# A nanobody on the epsilon chain of ATP synthase: reading the interface residue by residue

## The covered surface

The surface in question was a patch on the epsilon chain of ATP synthase from an alphaproteobacterium. Its middle was greasy and built from strands. Arginines lined one side, and glutamates stood at two other points, one in a loop and one at the start of a helix. A binder here had to cover oil in the centre and answer charge at the edges.

The target chain, or possibly one domain of it, read: MADVMKFDLVSPERRLASIEATAVRLPGSEGEMTVMAAHQPTVTTLRPGIVRAEGPEGVAEFVVISGFAEIAPDSVSVLAERAYPRAELGREELQKILREAEEKQAVAETEERDLADRMVADIAHLLEMME

The binder was a nanobody, a single antibody domain that reaches its target with three loops. The starting design read: EVQLVESGGGLVQPGGSLRLSCVGSGRTSSVYAMGWYRQAPGQEPEFLARITDFGRTDYADSVKGRFTISRDLAKSTVYLQMDYLKPEDTAVYYCNAEDILGRTLAWGQGTQVTVSS

Predicted complex (target, then binder):
């Protein structure tokens, strides 16, 4: 039984999606997860990756660079600092994002090095996945 | 509901230019893309151009280089600049709007463009 949830994805500049979904795949900080109706309430930060919302009216995919998801039994809200519909983000733009992450990595202080390394690795992996 | 109103059509001589406008109103926050189509009597509708909220544009080969689509996001307005018009460009021009899933949200009523000497 595929009960619907409300899926919203918002960035500072715009609302990227407000649709019904039966499943939402998220690149959570502790691993990829799939959310369906009646999921226990939780909040997770998101690693660079693809958010995929599948519902009765179609499928929408988004590239999320940074953000978090608020999960409730009948909804998923993604609050993204930086996100794009998958179709809007080409190879050149993602390579630019990777270069930005690499620049931050190069100047990262010791306490920020692990995060910077993971960010570069995640974006590089995302670039390979989108080829 | 999204409503679309086209304007800017008219009679123009071959080689001339026109700028069409399409103003959206209502629940425009769901609009992801807007575009232009045309239909001449007795012919199938023809896609011309589309622009997304992110500025990505697509053009039909038949008008590439002569037509330019642009958008004013603050006004929910899309424009079609048509240069070097030919008699075969004579048609009713329609604006449409689509959501993130590619579903059509609205069509305008159309504006007539006639290219004749």
């Amino acid at each position: 039984m595929a009960d619907v949830m409300k899926f919203d994805l918002v960035s500072p500049e715009r609302r990227l999606a407000s649709i019904e979904a039966t499943a939402v795949r998220l690149p959570g900080s502790e691993g990829e997860m799939t959310v369906m109706a009646a999921h226990q309430p939780t909040v997770t930060t998101l690693r660079p990756g693809i958010v995929r919302a599948e519902g009765p009216e179609g499928v929408a995919e988004f590239v999320v660079i940074s953000g978090f998801a608020e999960i409730a039994p009948d909804s998923v809200s993604v609050l993204a600092e930086r996100a794009y519909p998958r179709a809007e983000l080409g190879r050149e733009e993602l390579q630019k994002i990777l270069r930005e992450a690499e620049e931050k990595q190069a100047v990262a202080e010791t306490e920020e090095r692990d995060l910077a390394d993971r960010m570069v690795a995640d974006i590089a992996h995302l670039l390979e996945m989108m080829e | 509901e999204v409503q679309l109103v086209e304007s800017g059509g008219g009679l123009v001589q071959p080689g001339g230019s026109l700028r069409l406008s399409c103003v959206g109103s209502g629940r425009t926050s769901s609009v992801y893309a807007m575009g232009w189509y045309r239909q001449a009597p007795g012919q199938e509708p023809e896609f011309l151009a589309r622009i997304t909220d992110f500025g990505r544009t697509d053009y039909a080969d038949s008008v590439k280089g002569r037509f330019t689509i642009s958008r004013d996001l603050a006004k929910s307005t899309v424009y079609l600049q048509m240069d070097y018009l030919k008699p075969e460009d004579t048609a009713v021009y329609y604006c449409n709007a689509e959501d993130i899933l590619g579903r059509t949200l609205a069509w305008g009523q159309g504006t007539q463009v006639t290219v004749s000497s």

Residues were numbered sequentially along each chain. Both the structures and the outcomes in this talk were computed by a model that scored the interface; none was measured at the bench.

In the starting model, the binder's first loop placed Tyr32 against the target's Pro85 and Glu88, with a hydrogen bond to Glu88. From the second loop, Thr52 hydrogen-bonded to Glu88, Arg56 formed a salt bridge with it, and Phe54 covered the target's Arg14, Leu16, Pro85 and Glu88. In the third loop, Ile100 and Leu101 covered the greasy centre, while Arg103 paired with the target's Glu57.

## From the second loop to the third

The first step combined D53S/F54W/I100V/R103K, and the result was superior to the starting design by the score. Trp54 kept all of Phe54's target contacts with a larger aromatic surface. Val100 still met Phe62 but let go of Pro85, and Lys103 only grazed Glu57, where Arg103 had made a salt bridge. Ser53, like Asp53, lay lightly by Arg14. The binder's Ser29 also gained a backbone-to-backbone hydrogen bond with the target's Arg15. The broader ring may have helped, but four changes arrived together and none could be credited alone. This variant became the incumbent.

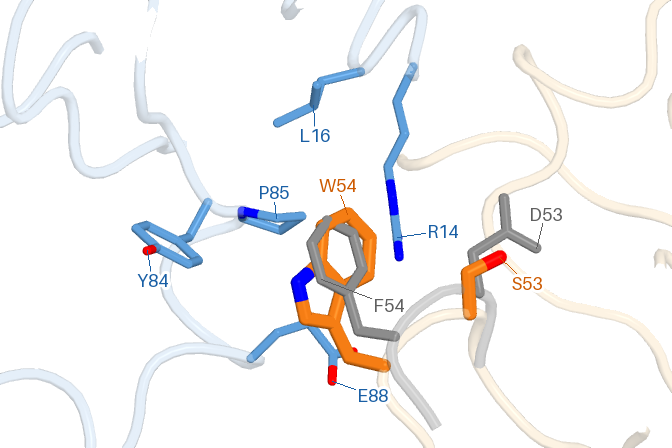
The binder substitutions F54W and D53S beside the target's Arg14, Leu16, Tyr84, Pro85 and Glu88, with the old side chains in gray, the new ones in orange and the target's residues in blue. The close-ups each come from a single predicted structure, whose polar contacts are dashed; a bond that most other predictions lack is treated as absent in the text.

## The first loop and its neighbours

The next step took R27K/S29G/Y32F/T52S, and predicted binding was far weaker. In the incumbent, Tyr32 and Thr52 both hydrogen-bonded to the target's Glu88, and Ser29 held Arg15 through its backbone. With the four substitutions in place, the model no longer settled on a trustworthy arrangement of the two chains. Phenylalanine has no hydroxyl to offer Glu88, which may have contributed, but the set could not be untangled. The incumbent stayed.

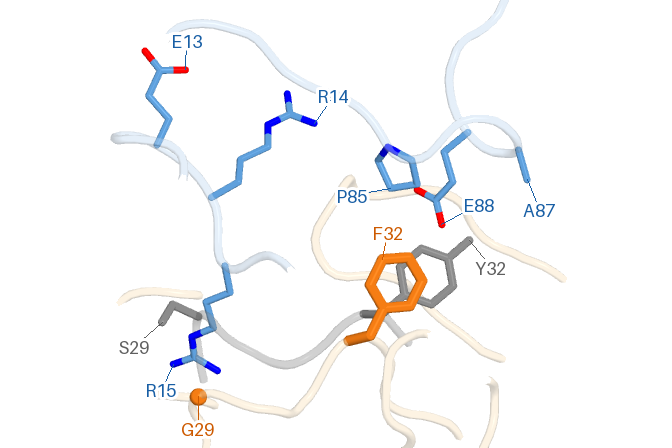
Y32F and S29G on the binder, shown with the target's Glu13, Arg14, Arg15, Pro85, Ala87 and Glu88.

Then came Y32F/S53F/V100I/L101I, again with a large fall in predicted affinity. Leu101 had been reaching the target's Ile19, Glu57, Gly58 and Ala60, and Val100 had been resting on Phe62. Replacing them with isoleucine kept the greasy character but changed the shape, while Phe53 put a bulky ring where a small serine had sat near Arg14. No dependable pose came back, so blame could not be shared out among the four. The incumbent was unchanged.

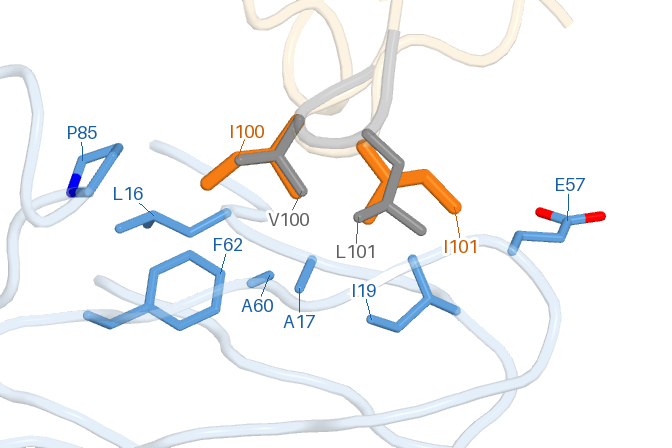
V100I and L101I, laid onto the earlier design's pose, near the target's Leu16, Ala17, Ile19, Glu57, Ala60, Phe62 and Pro85.

S29R/S30Y/Y32K/L101S followed and was far inferior by the score. Two substitutions stood out chemically. L101S put a small polar side chain where leucine had covered the target's greasy centre, and Y32K traded an aromatic ring for a flexible positive chain. Lysine could in principle attract Glu88, yet any such attraction did not rescue the set. S29R also brought a positive charge towards the target's Arg15, a plausible source of repulsion. The model again gave no reliable placement, and the incumbent carried on.

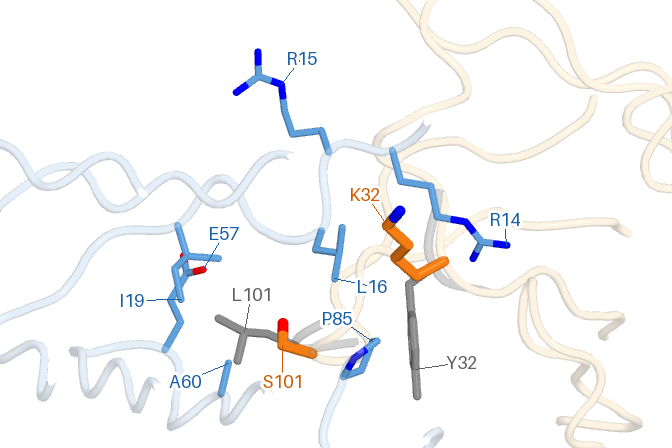
L101S and Y32K, laid onto the earlier design's pose, with the target's Arg14, Arg15, Leu16, Ile19, Glu57, Ala60 and Pro85.

With W54I/R56N/L101F/K103R, predicted binding was once more much weaker. Trp54 had spread over the target's Arg14, Leu16, Pro85 and Glu88, and isoleucine offered no aromatic ring for that job. Arg56 had formed a salt bridge with Glu88, which neutral asparagine could not do. K103R merely restored the starting residue. Losing a ring and a charge together was a reasonable suspicion, though not a proven cause, since the binder's position became uncertain. The incumbent held.

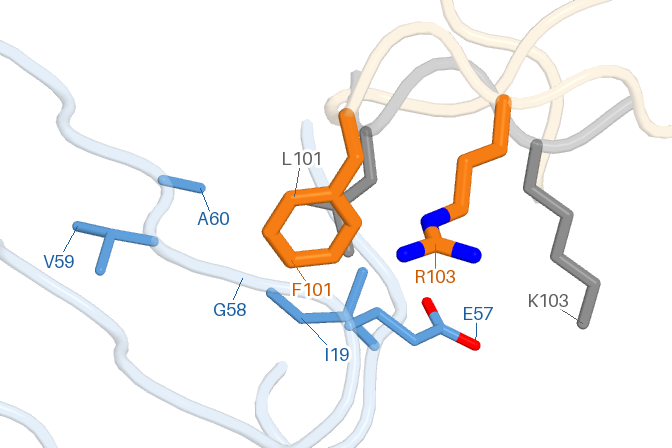
L101F and K103R on the binder, beside the target's Ile19, Glu57, Gly58, Val59 and Ala60.

## The Glu88 corner

Y32F was now made by itself, and predicted affinity fell steeply. This was the cleanest comparison so far, because tyrosine and phenylalanine differ only by a hydroxyl group. In the incumbent, Tyr32 touched the target's Pro85 and Glu88 and hydrogen-bonded to Glu88. Phenylalanine kept the ring but could not make that side-chain hydrogen bond, and confidence in the whole pose collapsed. The likeliest reading was that the polar tip of Tyr32 mattered as well as its ring. The incumbent remained.

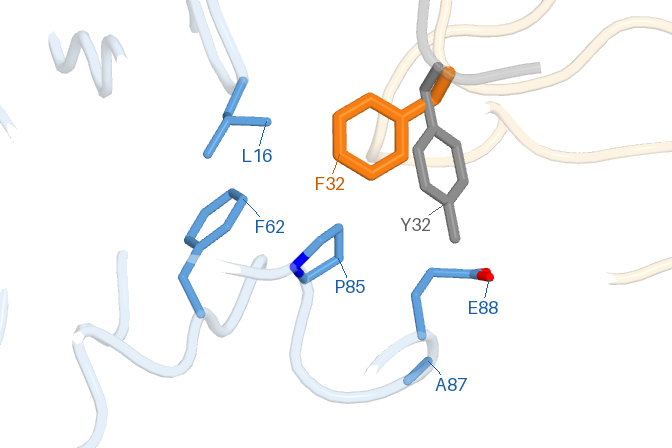
The single substitution Y32F, with the target's Leu16, Phe62, Pro85, Ala87 and Glu88.

W54E, also alone, was far inferior by the score. Glutamate replaced a wide aromatic surface with a smaller, negatively charged chain. Trp54 had been lying across the target's Arg14, Leu16, Pro85 and Glu88; the new side chain might have suited Arg14, but it also brought like charge towards Glu88. The lost ring and that repulsion together offered a plausible explanation for a complex the model could no longer place. The incumbent was kept.

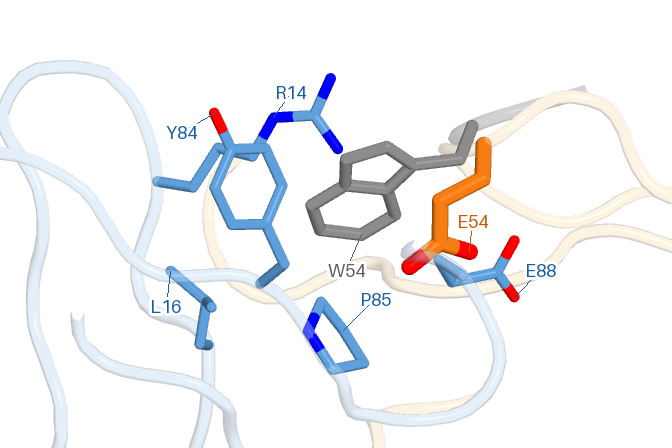
W54E, laid onto the earlier design's pose, near the target's Arg14, Leu16, Tyr84, Pro85 and Glu88.

Y32S/T52G/R56Y/D99R struck the same corner from several sides, and predicted binding was drastically weaker. Tyr32, Thr52 and Arg56 had all engaged the target's Glu88, the first two by hydrogen bonds and the third by a salt bridge. Serine lacked the ring, glycine lacked any side chain, and tyrosine lacked arginine's positive charge. Asp99 had made no lasting target contact. Thinning out the partners of Glu88 probably hurt, but the share of each was unknown. The incumbent stood.

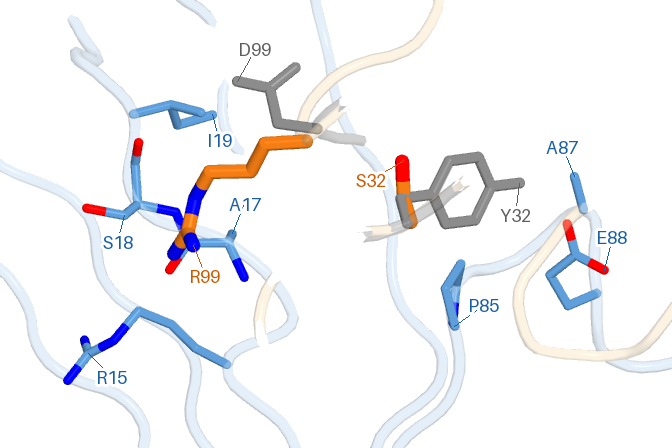
Y32S and D99R, laid onto the earlier design's pose, with the target's Arg15, Ala17, Ser18, Ile19, Pro85, Ala87 and Glu88.

## The arginine side and the greasy centre

S29D was a single substitution in the first loop, and it proved superior by the score. Asp29 kept the backbone-to-backbone hydrogen bond that Ser29 had made with the target's Arg15. It also added a negative charge near that positive residue, which probably suited the site. Elsewhere, the binder's Lys103 now formed a salt bridge with the target's Glu57. S29D was carried forward, and the design containing it became the new incumbent.

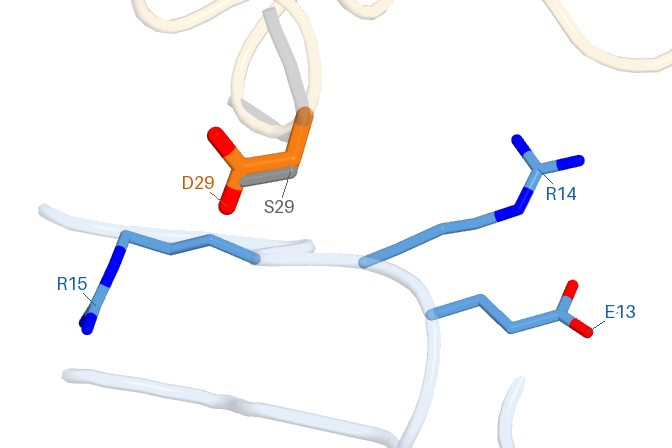
S29D on the binder, facing the target's Glu13, Arg14 and Arg15.

D29A/S53L/W54F/L101K was tried next, and predicted affinity dropped sharply. Alanine removed the new negative charge, and phenylalanine gave back a smaller ring at position 54. L101K put a charged chain where Leu101 had covered the target's Ile19, Glu57, Gly58, Val59 and Ala60. Charge over that largely greasy patch was a plausible liability, but the four changes could not be separated, and no convincing pose emerged. The incumbent was retained.

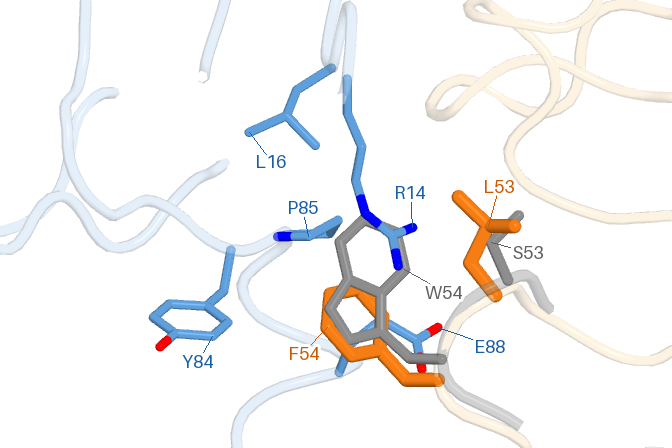
W54F and S53L, laid onto the earlier design's pose, with the target's Arg14, Leu16, Tyr84, Pro85 and Glu88.

V100I, by itself, left predicted binding about level. Val100 had rested on the target's Phe62 alone; the longer isoleucine touched Ala60, Phe62 and Pro85. Those extra contacts bought no clear gain, and the contacts did not say why. Both side chains are greasy and branched, so the site seemed to tolerate either. The incumbent kept its valine.

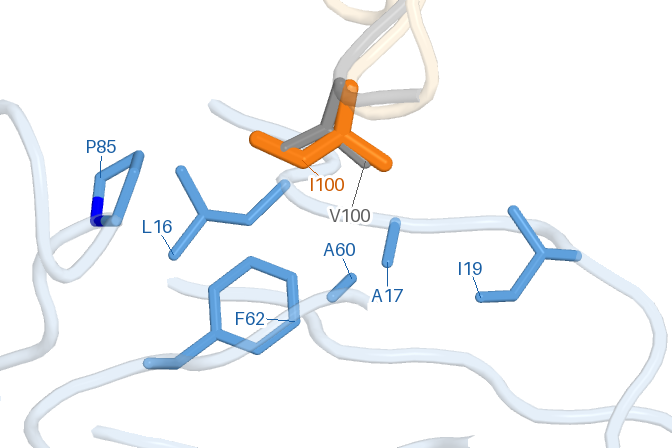
V100I near the target's Leu16, Ala17, Ile19, Ala60, Phe62 and Pro85.

S30Y, another single change, was inferior by the score, though without the collapse seen elsewhere. Ser30 had just brushed the target's Arg15, whereas Tyr30 lay against both Arg15 and Ser18. The backbone of the binder's Ser53 also picked up a hydrogen bond to Arg14. On contacts alone this looked like an improvement, so they did not explain the loss. The incumbent kept Ser30.

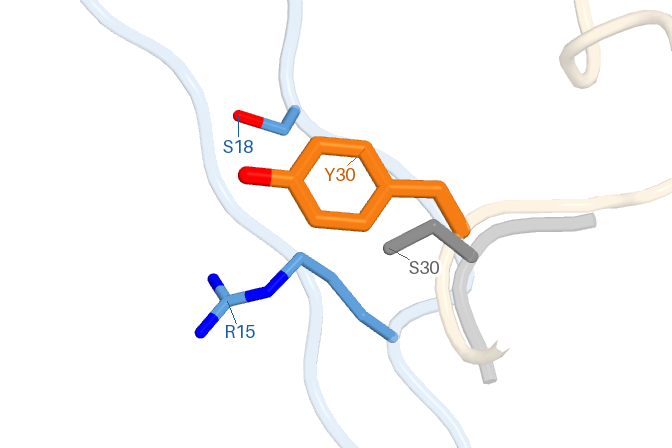
S30Y on the binder, beside the target's Arg15 and Ser18.

## Across the loops again

D29N/S53Q/W54Y/L101V came back far weaker in predicted binding. Asparagine took away the charge of Asp29 near the target's Arg15. Tyrosine was still aromatic but smaller than Trp54, and valine was shorter than Leu101 over the centre. Each swap was fairly mild on paper, yet the combined variant lost its well-defined pose. Reduced coverage was a possible reason, with no way to name one culprit. The incumbent did not change.

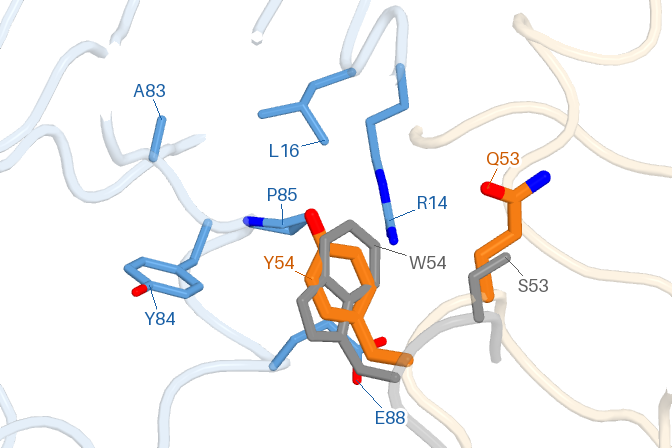
W54Y and S53Q, shown with the target's Arg14, Leu16, Ala83, Tyr84, Pro85 and Glu88.

Y32N/S53R/R56S/V100Y was likewise far inferior by the score. Asparagine had no aromatic ring for the target's Pro85, and serine at position 56 had no charge for Glu88. S53R set a positive chain near the positive Arg14, while V100Y put a much larger side chain by Phe62. Any of these could have done harm, and the model offered no firm pose to decide between them. The incumbent persisted.

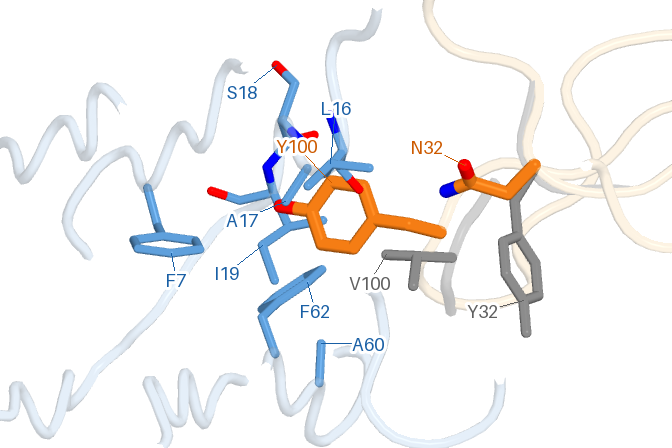
Y32N and V100Y, laid onto the earlier design's pose, near the target's Phe7, Leu16, Ala17, Ser18, Ile19, Ala60 and Phe62.

S53G, made alone, changed predicted affinity hardly at all. Ser53 had sat lightly by the target's Arg14; Gly53 formed a hydrogen bond to Arg14 through its backbone. The serine side chain therefore appeared to contribute little. With no clear advantage, the substitution was not adopted.

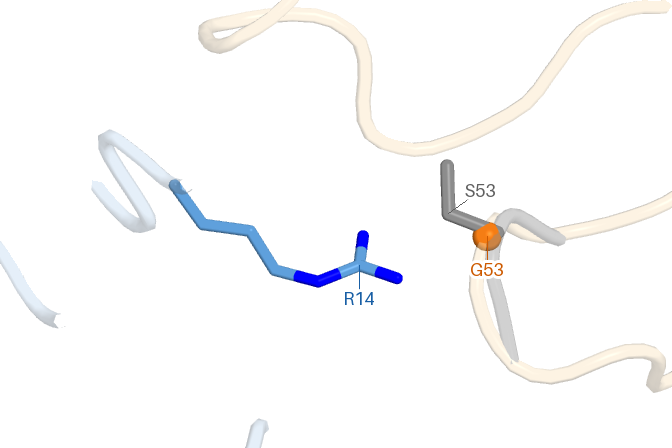
S53G on the binder, with the target's Arg14.

Y32G, again a single substitution, made predicted binding far weaker. Glycine had no side chain with which to hold the target's Pro85 and Glu88. This time the altered contacts were visible: Val100 moved onto Leu16 and Pro85, and Ser53 hydrogen-bonded to Arg14, but Leu101 lost Glu57, Gly58 and Val59. The new contacts evidently did not compensate, perhaps because losing Tyr32 disturbed the third loop as well. The incumbent was left in place.

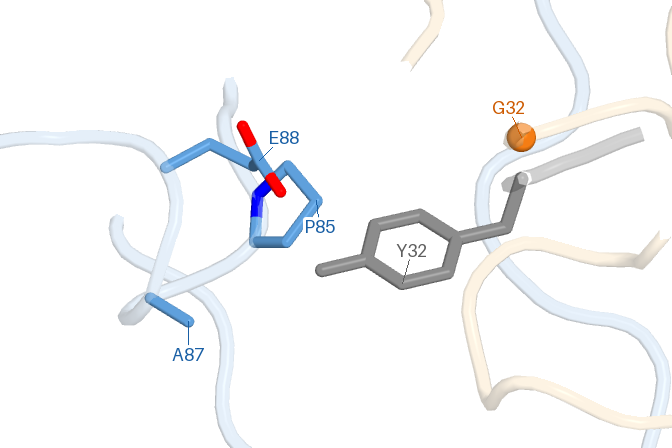
Y32G beside the target's Pro85, Ala87 and Glu88.

## The finished interface

The best design overall was therefore the one that S29D had produced, which also carried D53S, F54W, I100V and R103K. It was far superior to the starting design by the score, although its modelled interface earned only moderate confidence. Its sequence read: EVQLVESGGGLVQPGGSLRLSCVGSGRTDSVYAMGWYRQAPGQEPEFLARITSWGRTDYADSVKGRFTISRDLAKSTVYLQMDYLKPEDTAVYYCNAEDVLGKTLAWGQGTQVTVSS

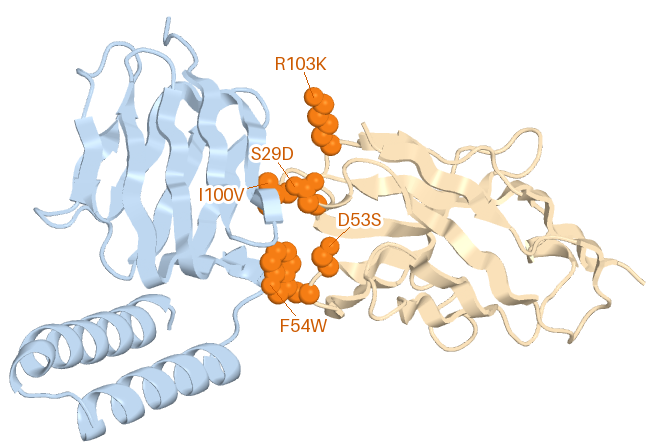
The whole final complex, with the target in pale blue, the binder in pale orange, and the side chains that differ from the starting design as orange spheres.

## What this target wants from a binder

The predictions favor a tyrosine at binder position 32, above all. Removing only its hydroxyl, or its whole side chain, was severely damaging, so both ring and polar tip appear to matter beside the target's Pro85 and Glu88. Position 54 favors a broad aromatic. Glutamate failed there alone; isoleucine, phenylalanine and tyrosine failed only in mixed sets, so tryptophan's edge over the smaller rings is likely but unproven.

Arg56 and Thr52 also meet Glu88, and keeping a positive charge and a hydrogen-bonding side chain there is sensible, though neither was tested alone. Leu101 covers the greasy centre. Every replacement failed in company, which makes leucine the cautious choice.

Near the target's Arg15, an aspartate at position 29 is favored over serine, while tyrosine at position 30 is best avoided. Lys103 can pair with Glu57, but its advantage over arginine was never isolated. Position 100 accepts valine or isoleucine, and position 53 accepts serine or glycine, so there is little to gain from those swaps. The wider caution is that more contacts did not always mean stronger predicted binding.